# Mutating an antibody against Nectin-4

The antibody covers a patch of strands and loops on the Ig-like V-type domain of human Nectin-4, where glutamates lie among small nonpolar side chains. Every structure and binding outcome here is computed, and none comes from an experiment.

Target sequence: GELETSDVVTVVLGQDAKLPCFYRGDSGEQVGQVAWARVDAGEGAQELALLHSKYGLHVSPAYEGRVEQPPPPRNPLDGSVLLRNAVQADEGEYECRVSTFPAGSFQARLRLR

Starting antibody Fv: VH: EVQLVQSGAEVKKPGESLKISCKGSGYTFPNYYIGWVRQMPGKGLEWMGIILIGNSYTRYSPSFQGQVTISADKSITTAYLQWSSLKASDTAMYYCARMDYATNELHEYWGQGTLVTVSS VL: DIVMTQTPLSSPVTLGQPASISCRSSQSLVSFMGNNYLSWLQQRPGQPPRLLIYKASNRASGVPDRFSGSGAGTDFTLKISRVEAEDVGVYYCMQYLQALRTFGGGTKVEIK

In silico complex, binder last:
Amino acid sequence: GELETSDVVTVVLGQDAKLPCFYRGDSGEQVGQVAWARVDAGEGAQELALLHSKYGLHVSPAYEGRVEQPPPPRNPLDGSVLLRNAVQADEGEYECRVSTFPAGSFQARLRLR
Amino acid sequence: EVQLVQSGAEVKKPGESLKISCKGSGYTFPNYYIGWVRQMPGKGLEWMGIILIGNSYTRYSPSFQGQVTISADKSITTAYLQWSSLKASDTAMYYCARMDYATNELHEYWGQGTLVTVSS
Amino acid sequence: DIVMTQTPLSSPVTLGQPASISCRSSQSLVSFMGNNYLSWLQQRPGQPPRLLIYKASNRASGVPDRFSGSGAGTDFTLKISRVEAEDVGVYYCMQYLQALRTFGGGTKVEIK
Repeated sequence: GELETSDVVTVVLGQDAKLPCFYRGDSGEQVGQVAWARVDAGEGAQELALLHSKYGLHVSPAYEGRVEQPPPPRNPLDGSVLLRNAVQADEGEYECRVSTFPAGSFQARLRLR
Repeated sequence: EVQLVQSGAEVKKPGESLKISCKGSGYTFPNYYIGWVRQMPGKGLEWMGIILIGNSYTRYSPSFQGQVTISADKSITTAYLQWSSLKASDTAMYYCARMDYATNELHEYWGQGTLVTVSS
Repeated sequence: DIVMTQTPLSSPVTLGQPASISCRSSQSLVSFMGNNYLSWLQQRPGQPPRLLIYKASNRASGVPDRFSGSGAGTDFTLKISRVEAEDVGVYYCMQYLQALRTFGGGTKVEIK
């Protein structure tokens, strides 16, 4: 399997940014969870959110009230999230990490502008 | 540098309303949350709730839900804590705090406090 | 609610000697990426609180290296290697794993 995302996402200040992360794999594969983090060069990661297939979306305190799933109907292979009310400080590199059964773990990075 | 300047001390009677303020200055834009903290005389710290400046998303700690209102005016970078009817038990020091979540760090700034005294 | 329990309630220490403060949470403070979301605050007499330690062991900017934090999961410790007169005050642990924070009861450090 593999992850579909964008290398760059461009958003107008104050608008919502969609951070795409779609899992493409064989029929019958299941996504267990998707973890999103902001990763900057030379630094550690700031947790953004965890989307669990059974327990739903859990948002880091750093992003409380700012991260949502796209509206229903939802595709279980779609790990994309919305970052609400984008500000200049949100510019940076983000990573989604997708855990699947049986295929394992996959990750992709994107840059938000 | 980031500074939080709170409104001055208040002396009030039970039943009166009150709105105290916390004005931010300095220029740091990411993860712009203001929290309110109560410290009753001789007691520890209690988290009351948070507001995200910009969209006014608010959350209250359970013991403060329905007891106070947290609000903001983003045009003047000010958060507010408000009571519709004060009780003697509201006598306390109230602090505001700004939480800036940077990658791999936490920057946290505190106001000087607003002493609220409620007595007959 | 995550309950934070601090010991001791009071820590009288001789100037220049170490102090150690313990904090226990009612549930793990480990995030989904493995970070321990525990902080330590200092409140000097008559002053607002000040962040000392975040993520259990990282000193905030401007905090002297005599302050150190350790621990993981549910058990955490703040140590002051050599207590100075300016270290008098009340120290609080605080969880920030959740957006609504909770504090320990505080530990008063004083010079005996």

Numbering runs sequentially along each chain, and antibody residues are marked heavy or light. Initially, light-chain residues surround target Glu47, while heavy-chain residues gather around target Glu64. Each round mutates the incumbent, the best design so far, and is judged against it.

Round 1. Would heavy Thr103Leu with light Ser31Lys/Phe32Leu/Gln98Leu compromise the antibody's hold? Prediction: Yes, probably severely, so the starting design stays. Heavy Thr103 and light Ser31 hydrogen-bond to target Asp40 and Glu47 respectively, light Phe32 rests against target Ala35, Glu47, Ala49 and Leu50, and light Gln98 grazes target Pro61. The mutant cannot be placed reliably, but losing a hydroxyl or a broad aromatic face could plausibly loosen this fit.

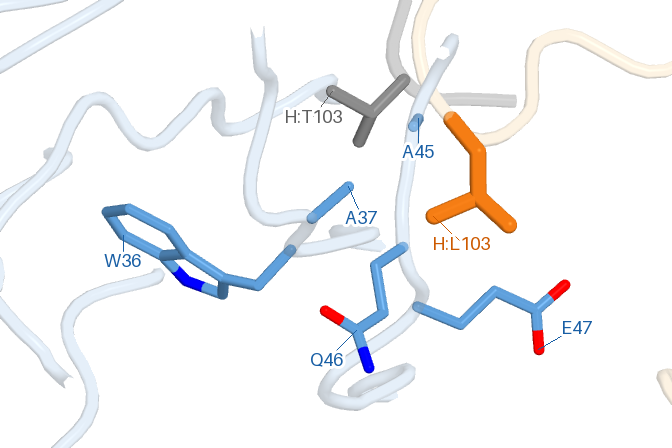
Heavy Thr103Leu near target Ala45, Gln46 and Glu47 (blue), with the old side chain (gray) overlaid on the pose of the new one (orange). Each close-up shows one of several predicted models, with close polar atoms joined by dashes; a bond that most other predictions lack is treated as absent in the text.

Round 2. With light Phe32Val/Asn35Arg/Tyr96Trp, would the antibody hold more firmly? Prediction: No, far less firmly, and the mutations are dropped. They remove the light Phe32 ring, replace light Asn35, which hydrogen-bonds to target Glu47, and enlarge light Tyr96 beside target Pro61. No dependable pose emerges. Arginine complements glutamate in charge, but may be too long here.

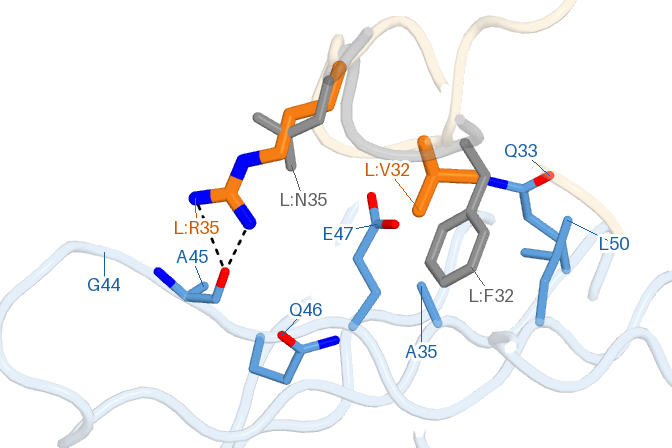
Light Phe32Val/Asn35Arg with target Ala35, Glu47 and Leu50.

Round 3. Does heavy Asn31Leu/Ala102Leu/Thr103Asn with light Ala99Ser improve binding, or is it a liability? Prediction: It improves modelled binding and becomes the incumbent. Heavy Asn31 only brushes target Arg66, whereas leucine settles against Arg66, Asn85 and Val87, suggesting useful nonpolar contact. Heavy Leu102 finds no lasting partner, heavy Asn103 gives up the bond to target Asp40, and light Ser99 stays against target Glu64. Elsewhere, heavy Asn55 and Asn104 gain hydrogen bonds, while heavy Arg59 loses its salt bridge to target Glu64. No single mutation can take the credit.

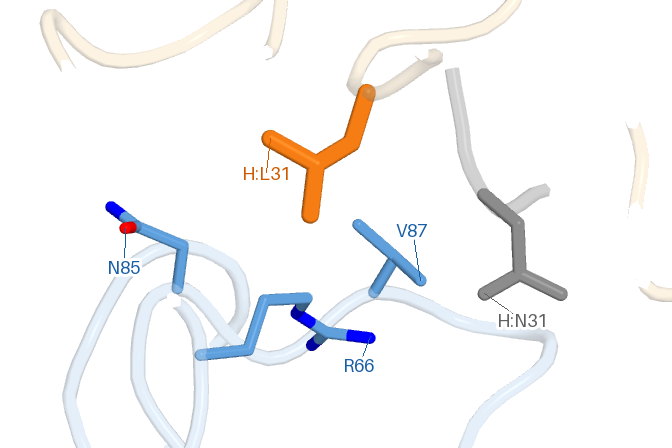
Heavy Asn31Leu, overlaid on the new pose, with target Arg66, Asn85 and Val87.

Round 4. What do heavy Arg59Lys/Asn104Leu and light Tyr37Val mean for target engagement? Prediction: Probably much weaker engagement, so the incumbent stands. Heavy Arg59 is marginal, but heavy Asn104 hydrogen-bonds to the target backbone at Glu43 and Ala45, and light Tyr37 bonds to target Glu47 while touching Pro61. Leucine and valine side chains cannot form hydrogen bonds, which may explain why the mutant finds no convincing pose.

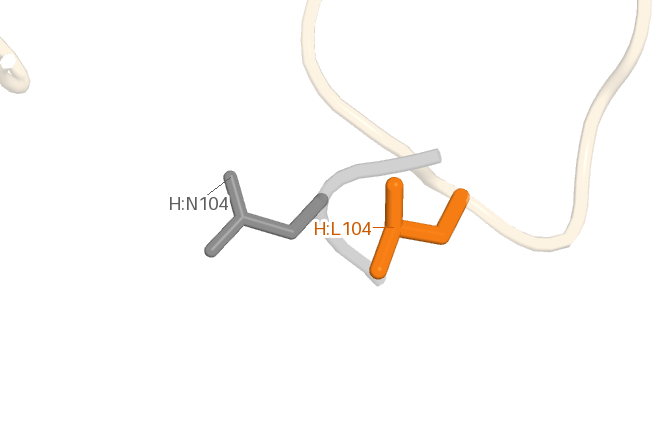
Heavy Asn104Leu, with the earlier antibody overlaid on the new pose.

Round 5. Would heavy Pro30Asp/Gly54Ser/Glu105Lys with light Met33Leu loosen the hold? Prediction: Yes, it likely would, and the set is discarded. Heavy Asp30 still meets target Val87, heavy Ser54 has no stable contact, and heavy Lys105 newly reaches target Glu43. Light Leu33 adds target Gln46 but loses a backbone hydrogen bond to Glu47. Heavy Tyr101 and light Tyr37 both slip off target Pro61, perhaps outweighing the gains.

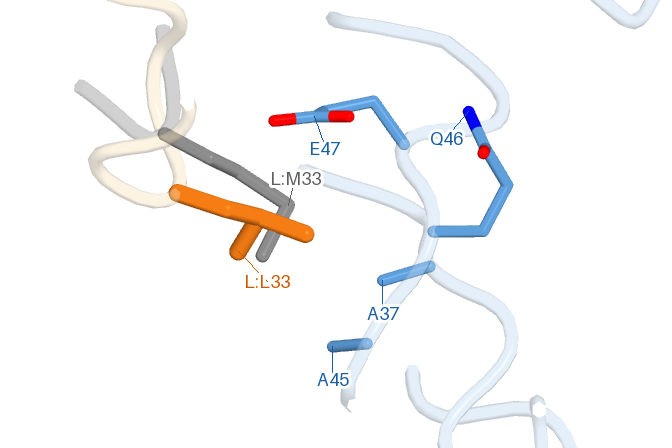
Light Met33Leu with target Ala37, Ala45, Gln46 and Glu47.

Round 6. If the antibody carried light Met33Leu/Leu100Pro, would it grip more firmly? Prediction: Yes, slightly, and both mutations carry forward. Light Leu33 trades target Ala37 and the backbone bond to Glu47 for contact with Gln46. Light Ser31 and Asn35 now press against target Glu47, and light Phe32 reaches target Trp36, suggesting a better-seated loop. Light position 100 has no persistent contact either way, though proline might stiffen its own loop.

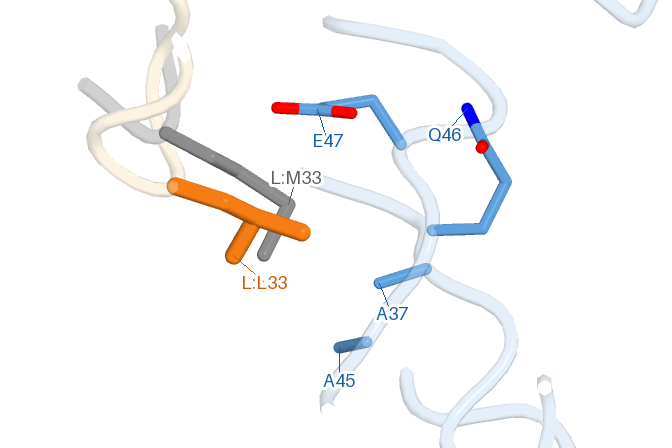
Light Met33Leu beside target Ala37 and Ala45 through Glu47.

Round 7. Is heavy Pro30Asp/Glu105Lys an improvement or a liability? Prediction: A likely liability, so the incumbent remains. Heavy Asp30 keeps target Val87 and adds a hydrogen bond to the Ala89 backbone, while heavy Lys105 skims target Glu43. However, heavy Tyr101 again leaves target Pro61, and light Leu97 loses a backbone bond to target His58. A charge beside nonpolar valine may cost more than its new bond returns.

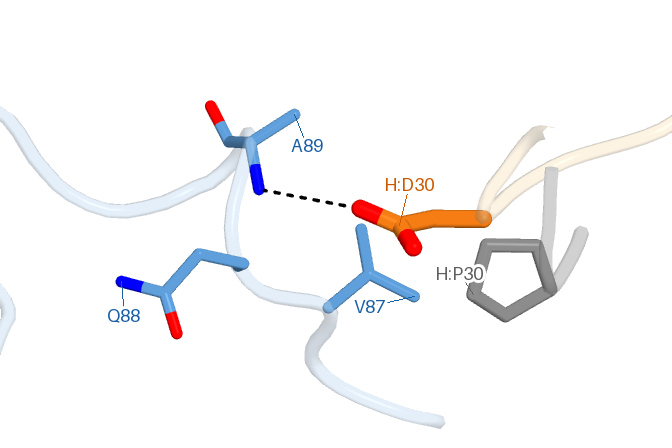
Heavy Pro30Asp with target Val87, Gln88 and Ala89.

Round 8. How does heavy Pro30Asp/Met99Ile/Glu105Lys affect engagement? Prediction: It probably weakens slightly, and the set is not kept. Heavy Lys105 forms a salt bridge with target Glu43, and heavy position 99 remains without a regular partner. Heavy Asp30 scarcely reaches target Val87, and the light chain sheds some packing at target Trp36, Gln46 and Glu47. A new charge pair need not mean a better interface overall.

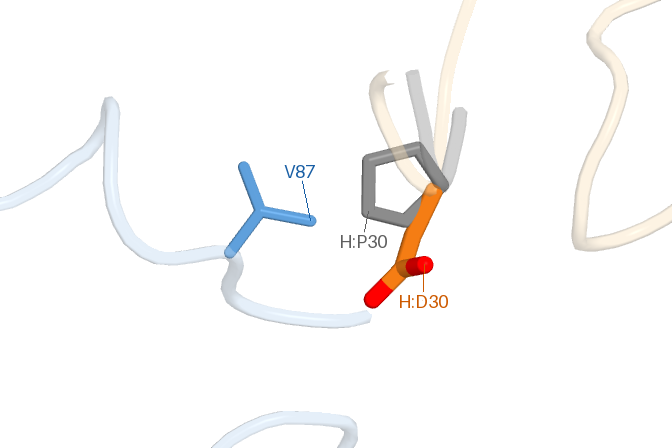
Heavy Pro30Asp with target Val87.

Round 9. Would heavy Tyr57Arg/Tyr101Ile/Asn103Val with light Tyr37Lys compromise the hold? Prediction: Yes, probably greatly, leaving the incumbent in place. Heavy Asn103 is peripheral, but heavy Tyr57 hydrogen-bonds to target Glu64, heavy Tyr101 covers target Pro61 and Ala62, and light Tyr37 bonds to target Gln46 and Glu47. The mutant's placement is uncertain. Flexible cations may be poor substitutes for tyrosines that both pack and hydrogen-bond.

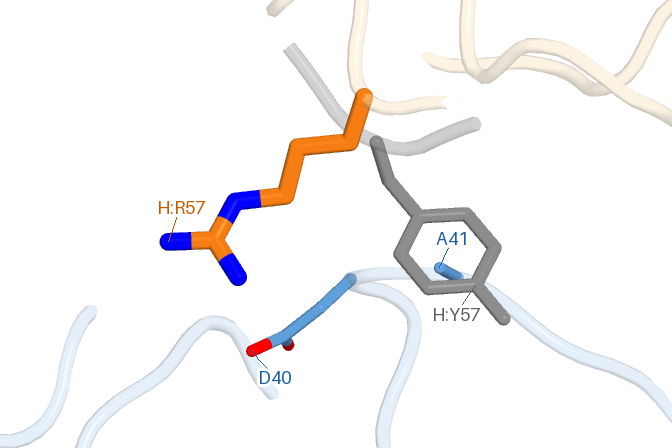
Heavy Tyr57Arg, overlaid on the new pose, with target Asp40 and Ala41.

Round 10. Given heavy Tyr33Arg/Tyr57Ala/Tyr101Leu and light Asn35Lys, would the antibody hold more firmly? Prediction: No, far less firmly, and nothing is retained. Heavy Tyr33 hydrogen-bonds to the backbone of target Glu64, and with heavy Tyr57 and Tyr101 it lines that loop. Those rings vanish along with the light Asn35 amide facing target Glu47. Without a trustworthy pose, the losses cannot be weighed separately.

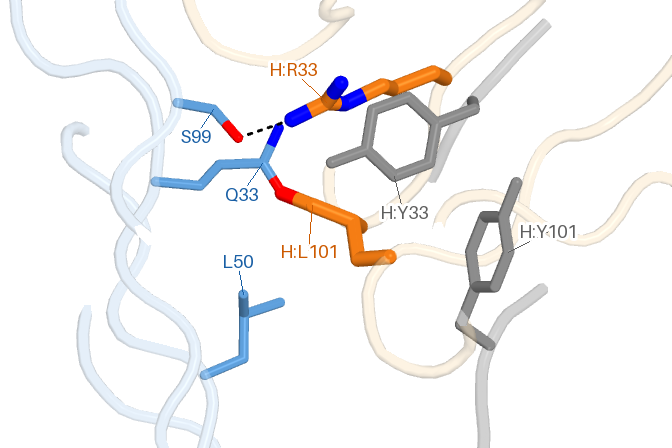
Heavy Tyr33Arg/Tyr101Leu, overlaid on the new pose, with target Gln33, Leu50 and Ser99.

Round 11. Does heavy Leu31Asn/Gly54Ser with light Leu33Phe help binding or hurt it? Prediction: It is expected to hurt, so the incumbent stays. Heavy Asn31 keeps target Arg66 and bonds to the Asn85 backbone but loses Val87, while heavy Ser54 just brushes target Asn85. Light Phe33 reaches target Ala35 and Ala37, yet light Phe32 loses its contact with that same Ala35. Lost leucine packing or competition between neighbouring rings could be responsible.

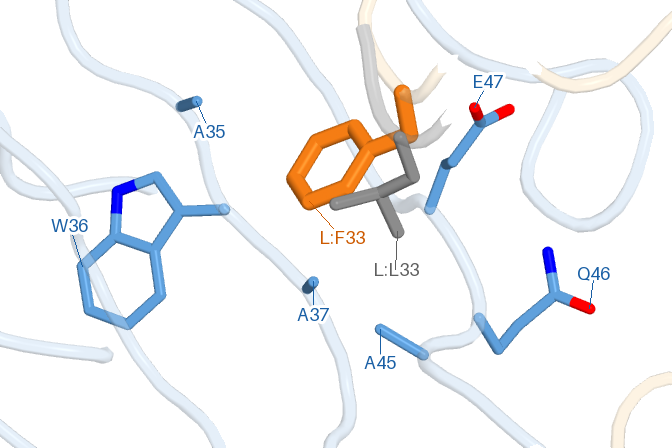
Light Leu33Phe with target Ala35, Ala37, Ala45 and Glu47.

Round 12. What follows for engagement from heavy Tyr33Lys/Tyr101Leu/Asn104Val? Prediction: Probably much weaker engagement, and the mutations are set aside. They remove the rings lying against target Glu64, Pro61 and Ala62, plus the asparagine that bonds to the target backbone at Glu43 and Ala45. The new contacts are unresolved, but these aliphatic replacements presumably cannot reproduce the old shapes and bonds.

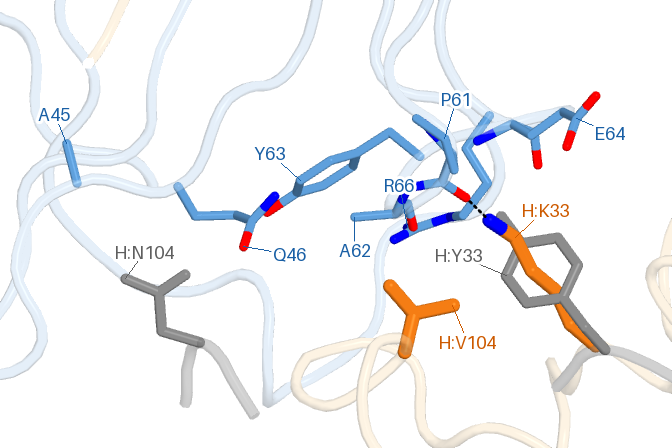
Heavy Tyr33Lys/Asn104Val with target Ala45, Gln46, Ala62 and Glu64.

Round 13. Would heavy Pro30Ile with light Ser31Thr/Tyr96Met undermine the hold? Prediction: Yes, likely by a wide margin, so the incumbent continues. Heavy Pro30 lies against target Val87, light Ser31 bonds to target Glu47, and light Tyr96 now leans on target Pro61. Threonine keeps the hydroxyl, but its extra methyl might crowd the site. With no reliable pose, the cause stays open.

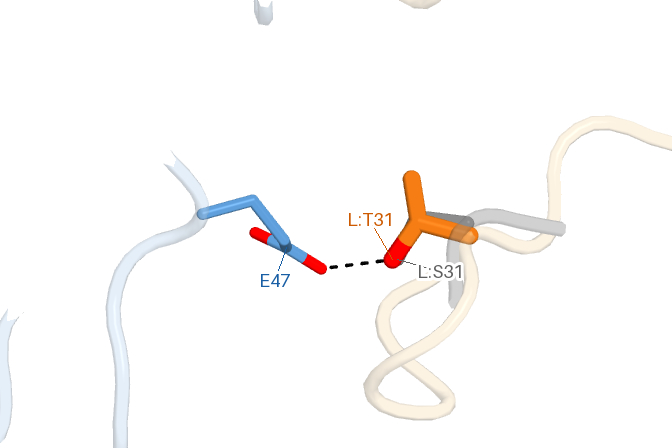
Light Ser31Thr with target Glu47.

Round 14. With heavy Tyr57Arg and light Leu33Met/Lys55Ser/Arg101Met, would the grip be firmer? Prediction: No, far weaker, and the set is dropped. The mutant has no credible pose. Light Met33 is accommodated in earlier designs, light Lys55 only grazes target Gln46, and light Arg101 has no consistent contact. Suspicion therefore falls on removing heavy Tyr57 from target Glu64 and Gly65, although that mutation is never tested alone.

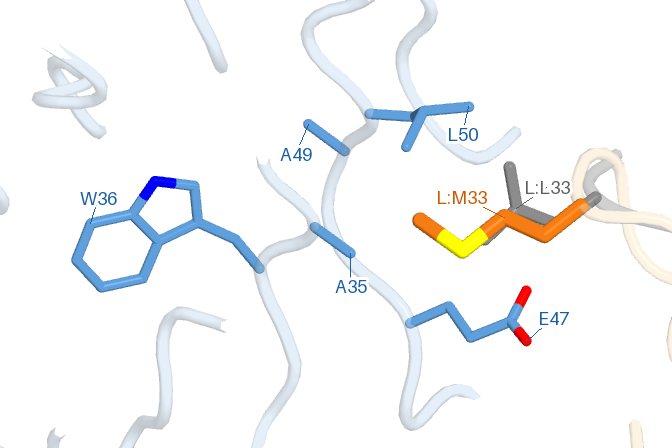
Light Leu33Met, overlaid on the new pose, with target Ala35, Trp36, Glu47 and Leu50.

Round 15. Does heavy Met99Ile/Glu105Lys/His107Arg improve binding, or is it a liability? Prediction: It slightly improves computed binding and becomes the incumbent. Heavy positions 99 and 107 lack lasting contacts before and after, and heavy Lys105 merely skims target Glu43. Elsewhere, heavy Phe29 gains target Ala89 and heavy Asn104 gains target Ala41. Direct contacts explain little, though added positive charge may suit this acidic surface. Relative to round 8, either keeping heavy Pro30 or adding heavy Arg107 could make the difference.

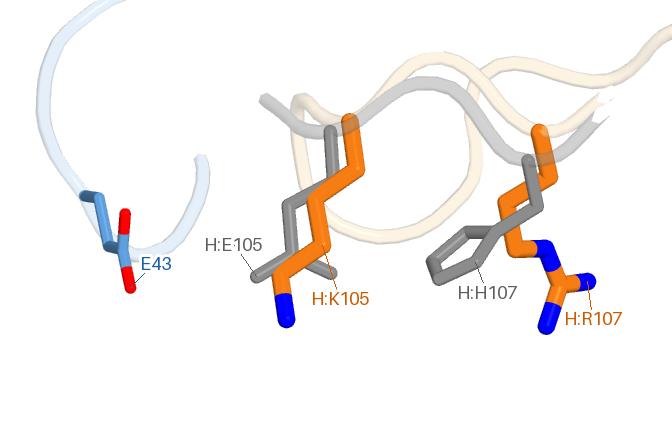
Heavy Glu105Lys/His107Arg with target Glu43.

The best design overall combines rounds 3, 6 and 15: heavy Asn31Leu/Met99Ile/Ala102Leu/Thr103Asn/Glu105Lys/His107Arg and light Met33Leu/Ala99Ser/Leu100Pro. It is predicted to bind far better than the start, with moderate confidence in its modelled interface.

Final sequence: VH: EVQLVQSGAEVKKPGESLKISCKGSGYTFPLYYIGWVRQMPGKGLEWMGIILIGNSYTRYSPSFQGQVTISADKSITTAYLQWSSLKASDTAMYYCARIDYLNNKLREYWGQGTLVTVSS VL: DIVMTQTPLSSPVTLGQPASISCRSSQSLVSFLGNNYLSWLQQRPGQPPRLLIYKASNRASGVPDRFSGSGAGTDFTLKISRVEAEDVGVYYCMQYLQSPRTFGGGTKVEIK

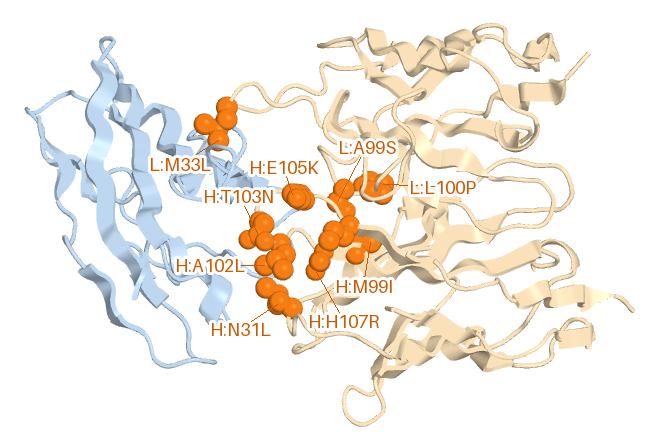
The final complex, with the target pale blue, the antibody pale orange and side chains that differ from the start as orange spheres.

What does Nectin-4 want from a binder? Around target Glu47, the predictions favor neutral hydrogen-bond donors at light Ser31, Asn35 and Tyr37, flanked by aromatic light Phe32 and aliphatic light Leu33. Along the target loop from Pro61 to Gly65, they favor tyrosines at heavy 33, 57 and 101 and light 96. They also favor leucine at heavy 31 against target Arg66 and Val87, and asparagine at heavy 104 beside target Gln46.

Positive charge appears acceptable at peripheral heavy 105 and 107. The predictions discourage replacing the central hydrogen-bond donors with lysine or arginine, stripping away the aromatic rings, or giving up heavy Pro30. Because every round changes several residues, each preference is an inference from combinations.